Substitutions in an antibody Fv modelled against a bacterial Rieske domain-containing protein

The target is a bacterial Rieske domain-containing protein.

Target sequence: MEPVVAQSELADGEMHACQVNGVDVLLCRVDGEYYAVADRCSHATQKLSVGRLRGHEVTCPLHGARFDVRDGRCLAAPASRPIKTFPVTLEGGKVNVTVTEEDKPARPQFGPLN

Starting Fv, with heavy and light chains each numbered sequentially: VH: QVQLKESGPGLVAPSQSLSITCTVSGFSLSHKGVNWVRQPPGKGLEWLGMIRHNGRTYYNSALKSRLSISKDNSKSQVFLKMNSLHTDDTARYYCARENMLLLDYWGQGTTLTVSS VL: DIQMTQSPASLSASVGETVTITCRASGNILIYLAWYQQKQGKSPQLLVYYADDLVDGVPSRFSGSGSGTQYSLKINSLQPEDFGSYYCQHSGNFPYTFGGGTKLEIK

Modelled complex:
Amino acid sequence: MEPVVAQSELADGEMHACQVNGVDVLLCRVDGEYYAVADRCSHATQKLSVGRLRGHEVTCPLHGARFDVRDGRCLAAPASRPIKTFPVTLEGGKVNVTVTEEDKPARPQFGPLN
Amino acid sequence: QVQLKESGPGLVAPSQSLSITCTVSGFSLSHKGVNWVRQPPGKGLEWLGMIRHNGRTYYNSALKSRLSISKDNSKSQVFLKMNSLHTDDTARYYCARENMLLLDYWGQGTTLTVSS
Amino acid sequence: DIQMTQSPASLSASVGETVTITCRASGNILIYLAWYQQKQGKSPQLLVYYADDLVDGVPSRFSGSGSGTQYSLKINSLQPEDFGSYYCQHSGNFPYTFGGGTKLEIK
Repeated sequence: MEPVVAQSELADGEMHACQVNGVDVLLCRVDGEYYAVADRCSHATQKLSVGRLRGHEVTCPLHGARFDVRDGRCLAAPASRPIKTFPVTLEGGKVNVTVTEEDKPARPQFGPLN
Repeated sequence: QVQLKESGPGLVAPSQSLSITCTVSGFSLSHKGVNWVRQPPGKGLEWLGMIRHNGRTYYNSALKSRLSISKDNSKSQVFLKMNSLHTDDTARYYCARENMLLLDYWGQGTTLTVSS
Repeated sequence: DIQMTQSPASLSASVGETVTITCRASGNILIYLAWYQQKQGKSPQLLVYYADDLVDGVPSRFSGSGSGTQYSLKINSLQPEDFGSYYCQHSGNFPYTFGGGTKLEIK
């Protein structure tokens, strides 16, 4: 895990773009809770940090896809694959995000055979 | 390598409670969630609920009043509890890892029989 | 809650035939539909995800399609190892639900 910001630097409704373990990450704060998602729309190279956060929804400005920051799923048309989410922990007044090697975009794998 | 293994009591009387443990390895419960699914003999799959990496839970609407899912990250264990058992709860119970909204790895399941 | 109506419930087919299994969702699940294969006595295994993506190692004779409320799994040129049960499952919102299943048997 890597410290990303101090808790005091991000207010409810705000987003913070960063890079953790070589992955573009968007950190969001909603109702006192922190969420981390991939800072890429799932079918384009567009960064989500250029879009808007409303409630738990981040909107891709290029395609209009809307994602729930809690689990990465698309919420309405236009349909899109989900975006990755990452664990967030709070320690020492800092917000930490964990990005593992499995999370890196070059090697997505599912199931027992990959 | 990702593995999940369920363990439970095997046989329980009606009106009692079920407790099944899912022990996981090859991934962290602080990183990925776990779902519970059951299958009565000769019948289809029924989703029971899930627990996210952050501890938030969701349940099958028809069973919600009887279900509780919890976990212990340090022990790599997820717990399914079900109260007020009925013979219709006889089934094979599976835990499965959730990855990007998909149940990508499943345990072998454990059989629960509810019989008087 | 979104219910999945899967058909047919059982299907008898010969090796080499092409079969199609369908699932209809009672509400829009966008593309969040997965197909699981379960062979007799085994755990389910993820086969197709996000409506039309195949898990690595799944033969190309399998194909998924659909969006919104209508989804299909097609198996071209059935092989002996394809017989078993198939389930669709949505993850478009909570709760998740499975279709009733399709038992695919050799004729």

All structures, and all gains, losses and neutral effects on binding, are computational estimates rather than measurements.

The first mutant combines heavy R52L, heavy Y105F and light Y50M. In the starting design, heavy R52 lies against target R70 and forms a salt bridge with D71, heavy Y105 hydrogen bonds to the backbone of target G111, and light Y50 rests on target R81 and P82. Predicted binding after these substitutions is greatly reduced. No reliable pose emerges, so the loss cannot be traced to particular contacts. The starting sequence remains the working design.

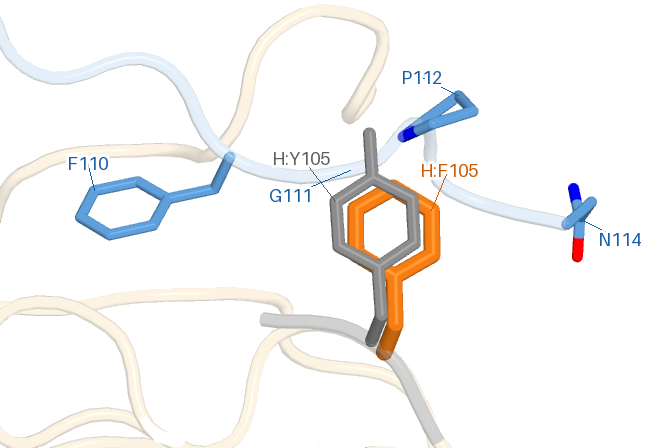
Heavy Y105F near target F110, G111 and P112, with the old side chain gray, the new one orange and target residues blue. Each close-up shows one of several predicted models, with close polar atoms joined by dashes; the text counts only contacts that most of the models share.

Light N93R replaces a CDR-L3 asparagine that only grazes target R73. Carrying it, the Fv is predicted to be a stronger binder than the working design. The arginine also only grazes R73, so the contacts do not explain the gain. Light N93R is carried forward.

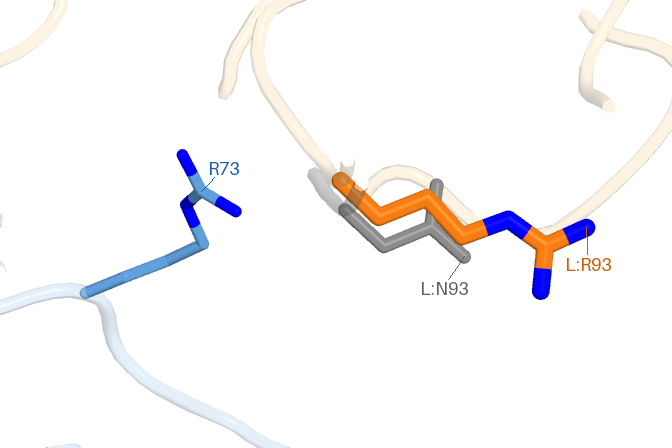
Light N93R beside target R73.

The next mutant combines heavy L29V, heavy N99Y and light D56I. Heavy L29 has no lasting target contact, while heavy N99 brushes target E102 and light D56 brushes target L113. With these substitutions, the complex is expected to form more readily. Heavy V29 stays off the target, but heavy Y99 lies against target E102 and F110 and hydrogen bonds to D103. Light I56 meets target Q109 and makes a backbone-to-backbone hydrogen bond with F110. The larger side chains plausibly turn marginal contacts into buried surface, although their individual shares are unknown. All three substitutions join the working design.

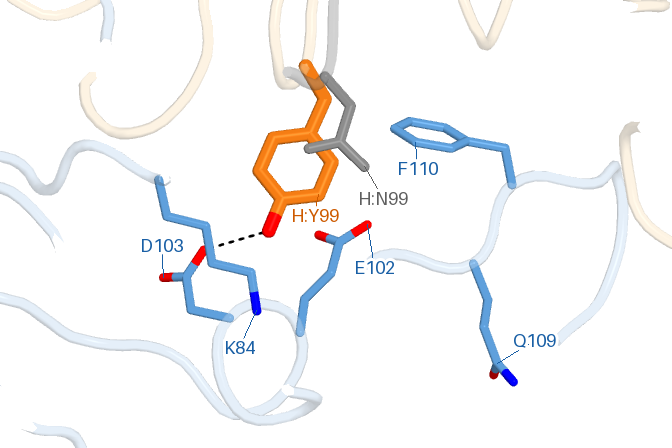
Heavy N99Y with target E102, D103 and F110.

Light I31D, V55W and R93M are tested together. Light I31 sits against target S80 and R81, light V55 touches target F110, and light R93 skims target R73. Following these substitutions, the Fv is predicted to bind far less tightly. Light M93 still skims R73, but light D31 and W55 make no stable contact. The pose shifts, and heavy Y99 and L102 lose target F110. Tryptophan may be too bulky beside F110, and aspartate may be a poor replacement for a nonpolar contact even near an arginine. The mutant is dropped.

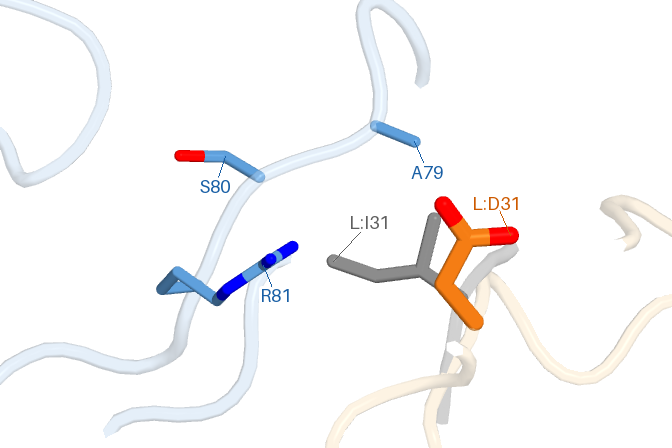
Light I31D near target A79, S80 and R81.

Heavy Y99R replaces the CDR-H3 tyrosine that contacts target E102 and F110 and hydrogen bonds to D103. With it, the binder is expected to bind less tightly. The arginine keeps contact with E102 and F110, adding a salt bridge to E102 and a hydrogen bond to the target Q109 backbone, but the bond to D103 is gone. A rigid ring with a hydroxyl may suit this site better than a flexible charged chain, which is costly to desolvate and hold still. Heavy Y99 stays.

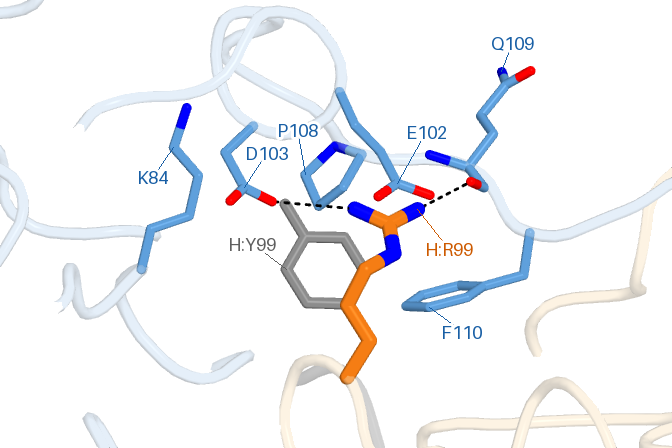
Heavy Y99R among target E102, D103, Q109 and F110.

Another mutant combines heavy R97K, heavy L101K and light S91E. Heavy R97 forms a salt bridge with target E102, heavy L101 lies against target D71, R73 and P82, and the light S91 backbone hydrogen bonds to target R73. The predicted effect on binding is strongly unfavorable. The model finds no dependable pose. Burying two new charges near R73 may be costly, but the substitutions cannot be separated, and none is kept.

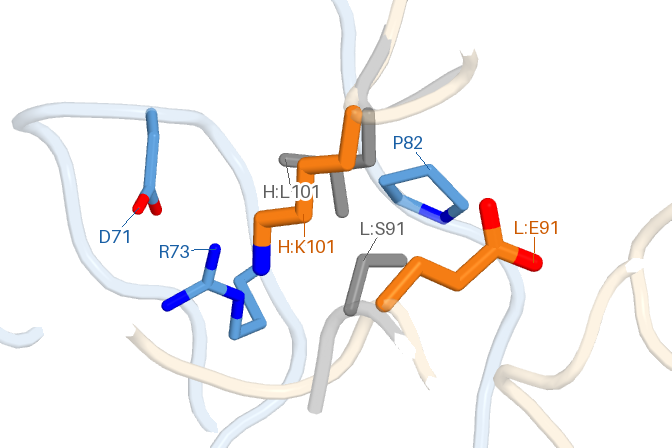
Heavy L101K and light S91E laid onto the working design's pose, with target D71, R73 and P82.

Light Y96I alters a CDR-L3 tyrosine that has only slight contact with target R73. Computed binding after this substitution is greatly reduced. The isoleucine makes no steady contact and the pose moves. Heavy R52 loses its salt bridge to target D71, while light framework residues Q37 and Q45 acquire hydrogen bonds to target R107. Since this position typically lies where the heavy and light domains meet, the tyrosine may support the shape of the binding site. It is retained.

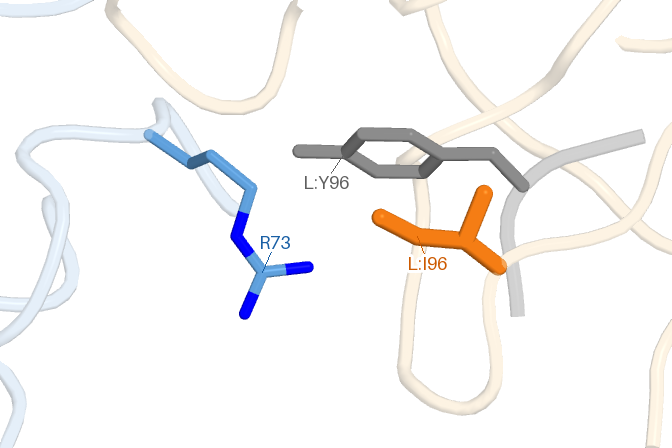
Light Y96I near target R73.

Heavy Y99L is next combined with light I31V and light Y50W. Heavy Y99 engages target E102, D103 and F110, light I31 meets target S80 and R81, and light Y50 covers target R81 and P82. Carrying these substitutions, the Fv is predicted to be a much weaker binder. Heavy L99 touches target P105 in place of the tyrosine's partners, and light V31 only just reaches S80 and R81. Light W50 keeps R81 and P82. Reduced reach at heavy 99 and light 31 is a plausible cause, though tryptophan may also contribute. The working design is unchanged.

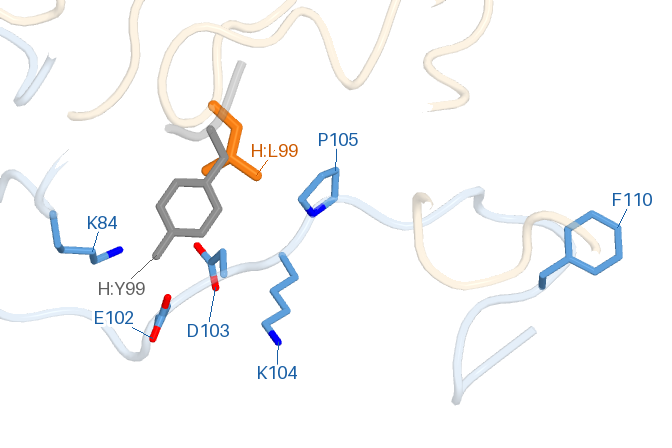
Heavy Y99L with target E102, D103, P105 and F110.

Light F94Y adds a hydroxyl to a CDR-L3 ring at the fringe of target D71 and R73. With this substitution, the complex is expected to form about as readily as before. The tyrosine remains peripheral, which probably explains the tolerance. Heavy R52 gives up its salt bridge with target D71 and gains a hydrogen bond to the R70 backbone, so that bridge appears replaceable. The substitution is not adopted.

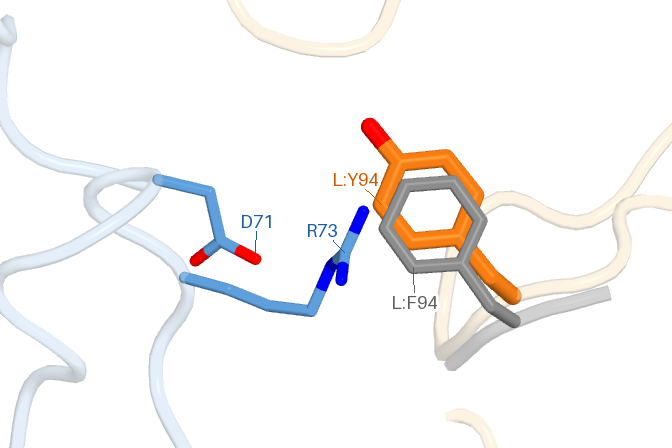
Light F94Y beside target D71 and R73.

A further mutant joins heavy R52T with light L30V and light G92F. Heavy R52 contacts target R70 and D71, light L30 spans target C74, L75, A76 and A79, and light G92 lightly touches target R73. Following these substitutions, the Fv is predicted to bind less tightly. Heavy T52 has no persistent contact and light V30 keeps only A79, although the light F92 backbone hydrogen bonds to R73. The two shorter side chains probably lose more than that bond supplies. None is carried forward.

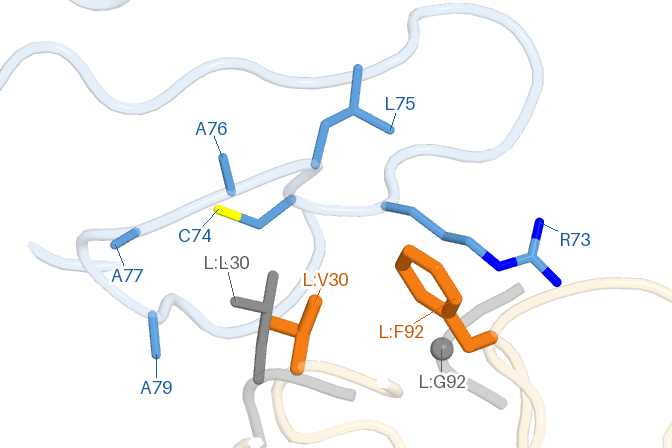
Light L30V and G92F along target R73, C74, L75, A76 and A79.

Heavy R97L, light L30Y and light Y49R are introduced together. Heavy R97 pairs with target E102, light L30 lies along the target loop from C74 to A79, and the framework residue light Y49 rests on target F110. With these substitutions, the binder is expected to bind much less tightly. Heavy L97 cannot form the salt bridge, light Y30 loses C74, and light R49 leaves F110 and sits near the positive target R81. Heavy Y99 also loses E102 and F110. Charge repulsion and loosened packing around F110 may both contribute, and the mutant is discarded.

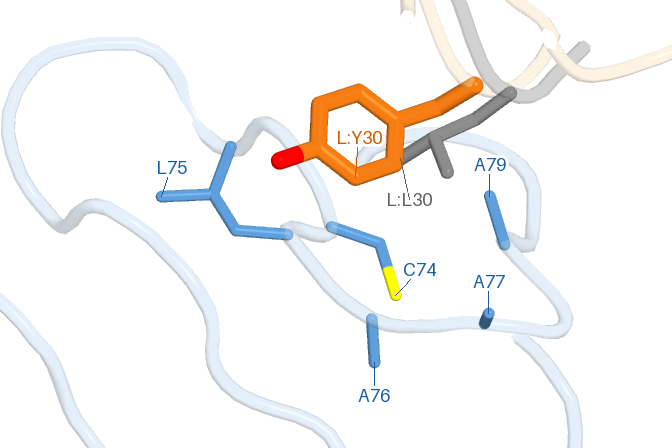
Light L30Y with target C74, L75, A76 and A79.

Light Y50M is now tested alone, replacing the CDR-L2 ring that lies on target R81 and P82. The computed effect on binding is unfavorable. Methionine reaches the same residues, while light L30 loses target L75. A flat tyrosine ring may fit against arginine and proline better than a flexible chain does, though the contacts alone do not establish this. Light Y50 stays.

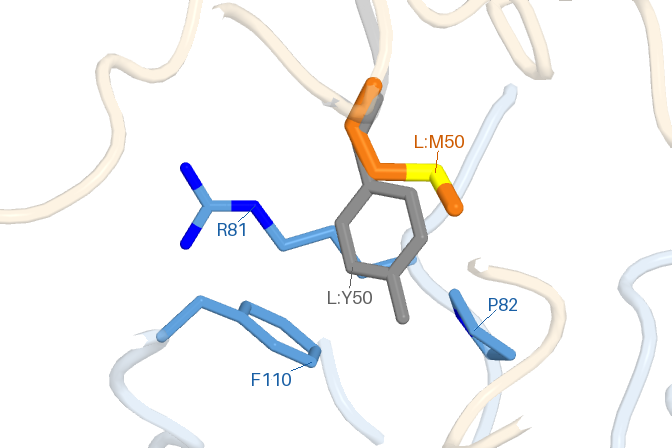
Light Y50M with target R81 and P82.

Light Y96F removes the hydroxyl from the tyrosine at the edge of target R73. Predicted binding after this substitution is reduced. The phenylalanine has no stable target contact, heavy R52 loses its packing against target R70 and its bridge to D71, and heavy L101 loses target P82. The loss is smaller than with isoleucine, suggesting that both ring and hydroxyl help to position neighboring residues. Light Y96 is again retained.

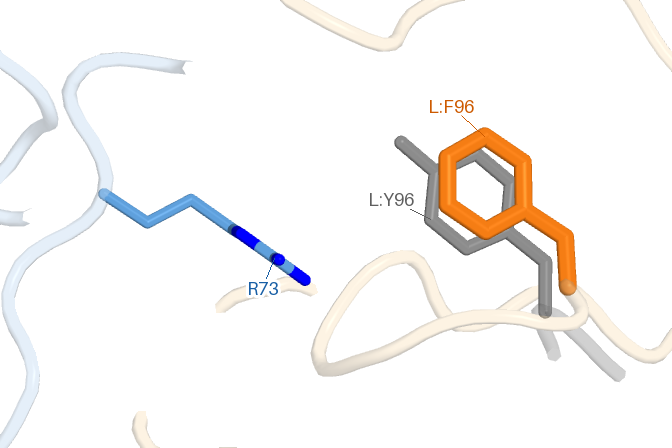
Light Y96F near target R73.

Heavy R52E is combined with light Y49N and light S91F. Heavy R52 pairs with target D71 and touches R70, light Y49 contacts target F110, and light S91 bonds to target R73 through its backbone. Carrying these substitutions, the Fv is predicted to be a weaker binder. Heavy E52 and light N49 make no lasting contact, and heavy Y99 loses F110. Light F91 preserves the backbone bond. Glutamate is probably a poor partner for D71, and asparagine offers F110 little nonpolar surface. The mutant is not kept.

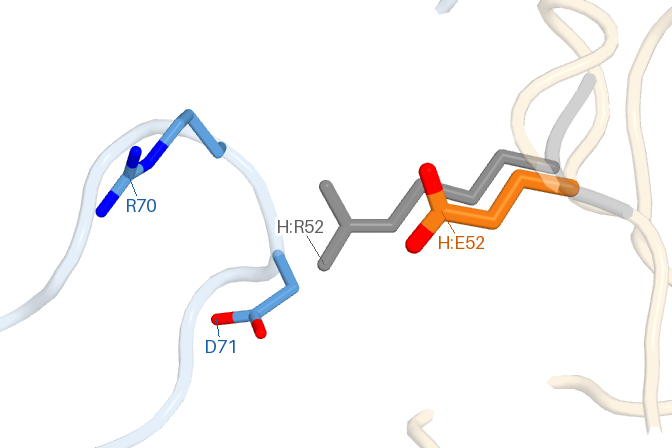
Heavy R52E near target R70 and D71.

Heavy R52Q, heavy Y99M and light Y49R form the next mutant. Heavy R52 contacts target R70 and D71, heavy Y99 engages target E102, D103 and F110, and light Y49 also lies on F110. With these substitutions, the complex is expected to form less readily. Heavy Q52 loses steady contact, heavy M99 keeps only E102, and light R49 again sits near target R81. Heavy L102 and D104 lose F110 too, suggesting that the two tyrosines help to hold it in place. The working design stands.

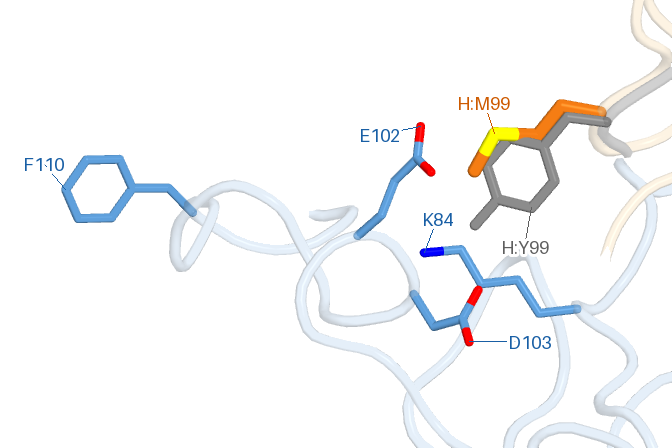
Heavy Y99M with target E102, D103 and F110.

The best design overall carries heavy L29V and N99Y with light D56I and N93R. It is predicted to bind far better than the starting Fv, and its interface is modelled with confidence.

Final sequence: VH: QVQLKESGPGLVAPSQSLSITCTVSGFSVSHKGVNWVRQPPGKGLEWLGMIRHNGRTYYNSALKSRLSISKDNSKSQVFLKMNSLHTDDTARYYCAREYMLLLDYWGQGTTLTVSS VL: DIQMTQSPASLSASVGETVTITCRASGNILIYLAWYQQKQGKSPQLLVYYADDLVIGVPSRFSGSGSGTQYSLKINSLQPEDFGSYYCQHSGRFPYTFGGGTKLEIK

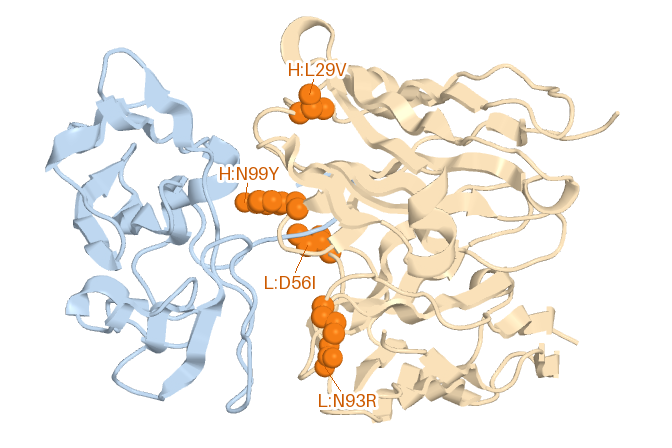
The final complex, with the target pale blue, the binder pale orange and the substituted side chains as orange spheres.

The predictions favor a binder that surrounds target F110 with aromatic and aliphatic side chains, here heavy Y99 and L102 and light L46, Y49 and V55, with light I56 against target Q109. Tyrosine at heavy 99 also reaches target D103 and is preferred to arginine. Along the target stretch from R73 to P82, they favor nonpolar side chains with enough reach at light L30, light I31 and heavy L101, and tyrosines at light 32 and 50. Complementary charges complete the interface: heavy K32 and R97 face target E102, heavy R52 faces target D71, and light D52 and D53 face target R81. Light 96 is best kept as tyrosine despite its slight contact, while light 94 accepts phenylalanine or tyrosine. On evidence mostly from combined substitutions, the predictions disfavor shortening the nonpolar contacts, adding charge at heavy 101 or light 91, placing arginine at light 49 near target R81, and crowding target F110 with tryptophan at light 55.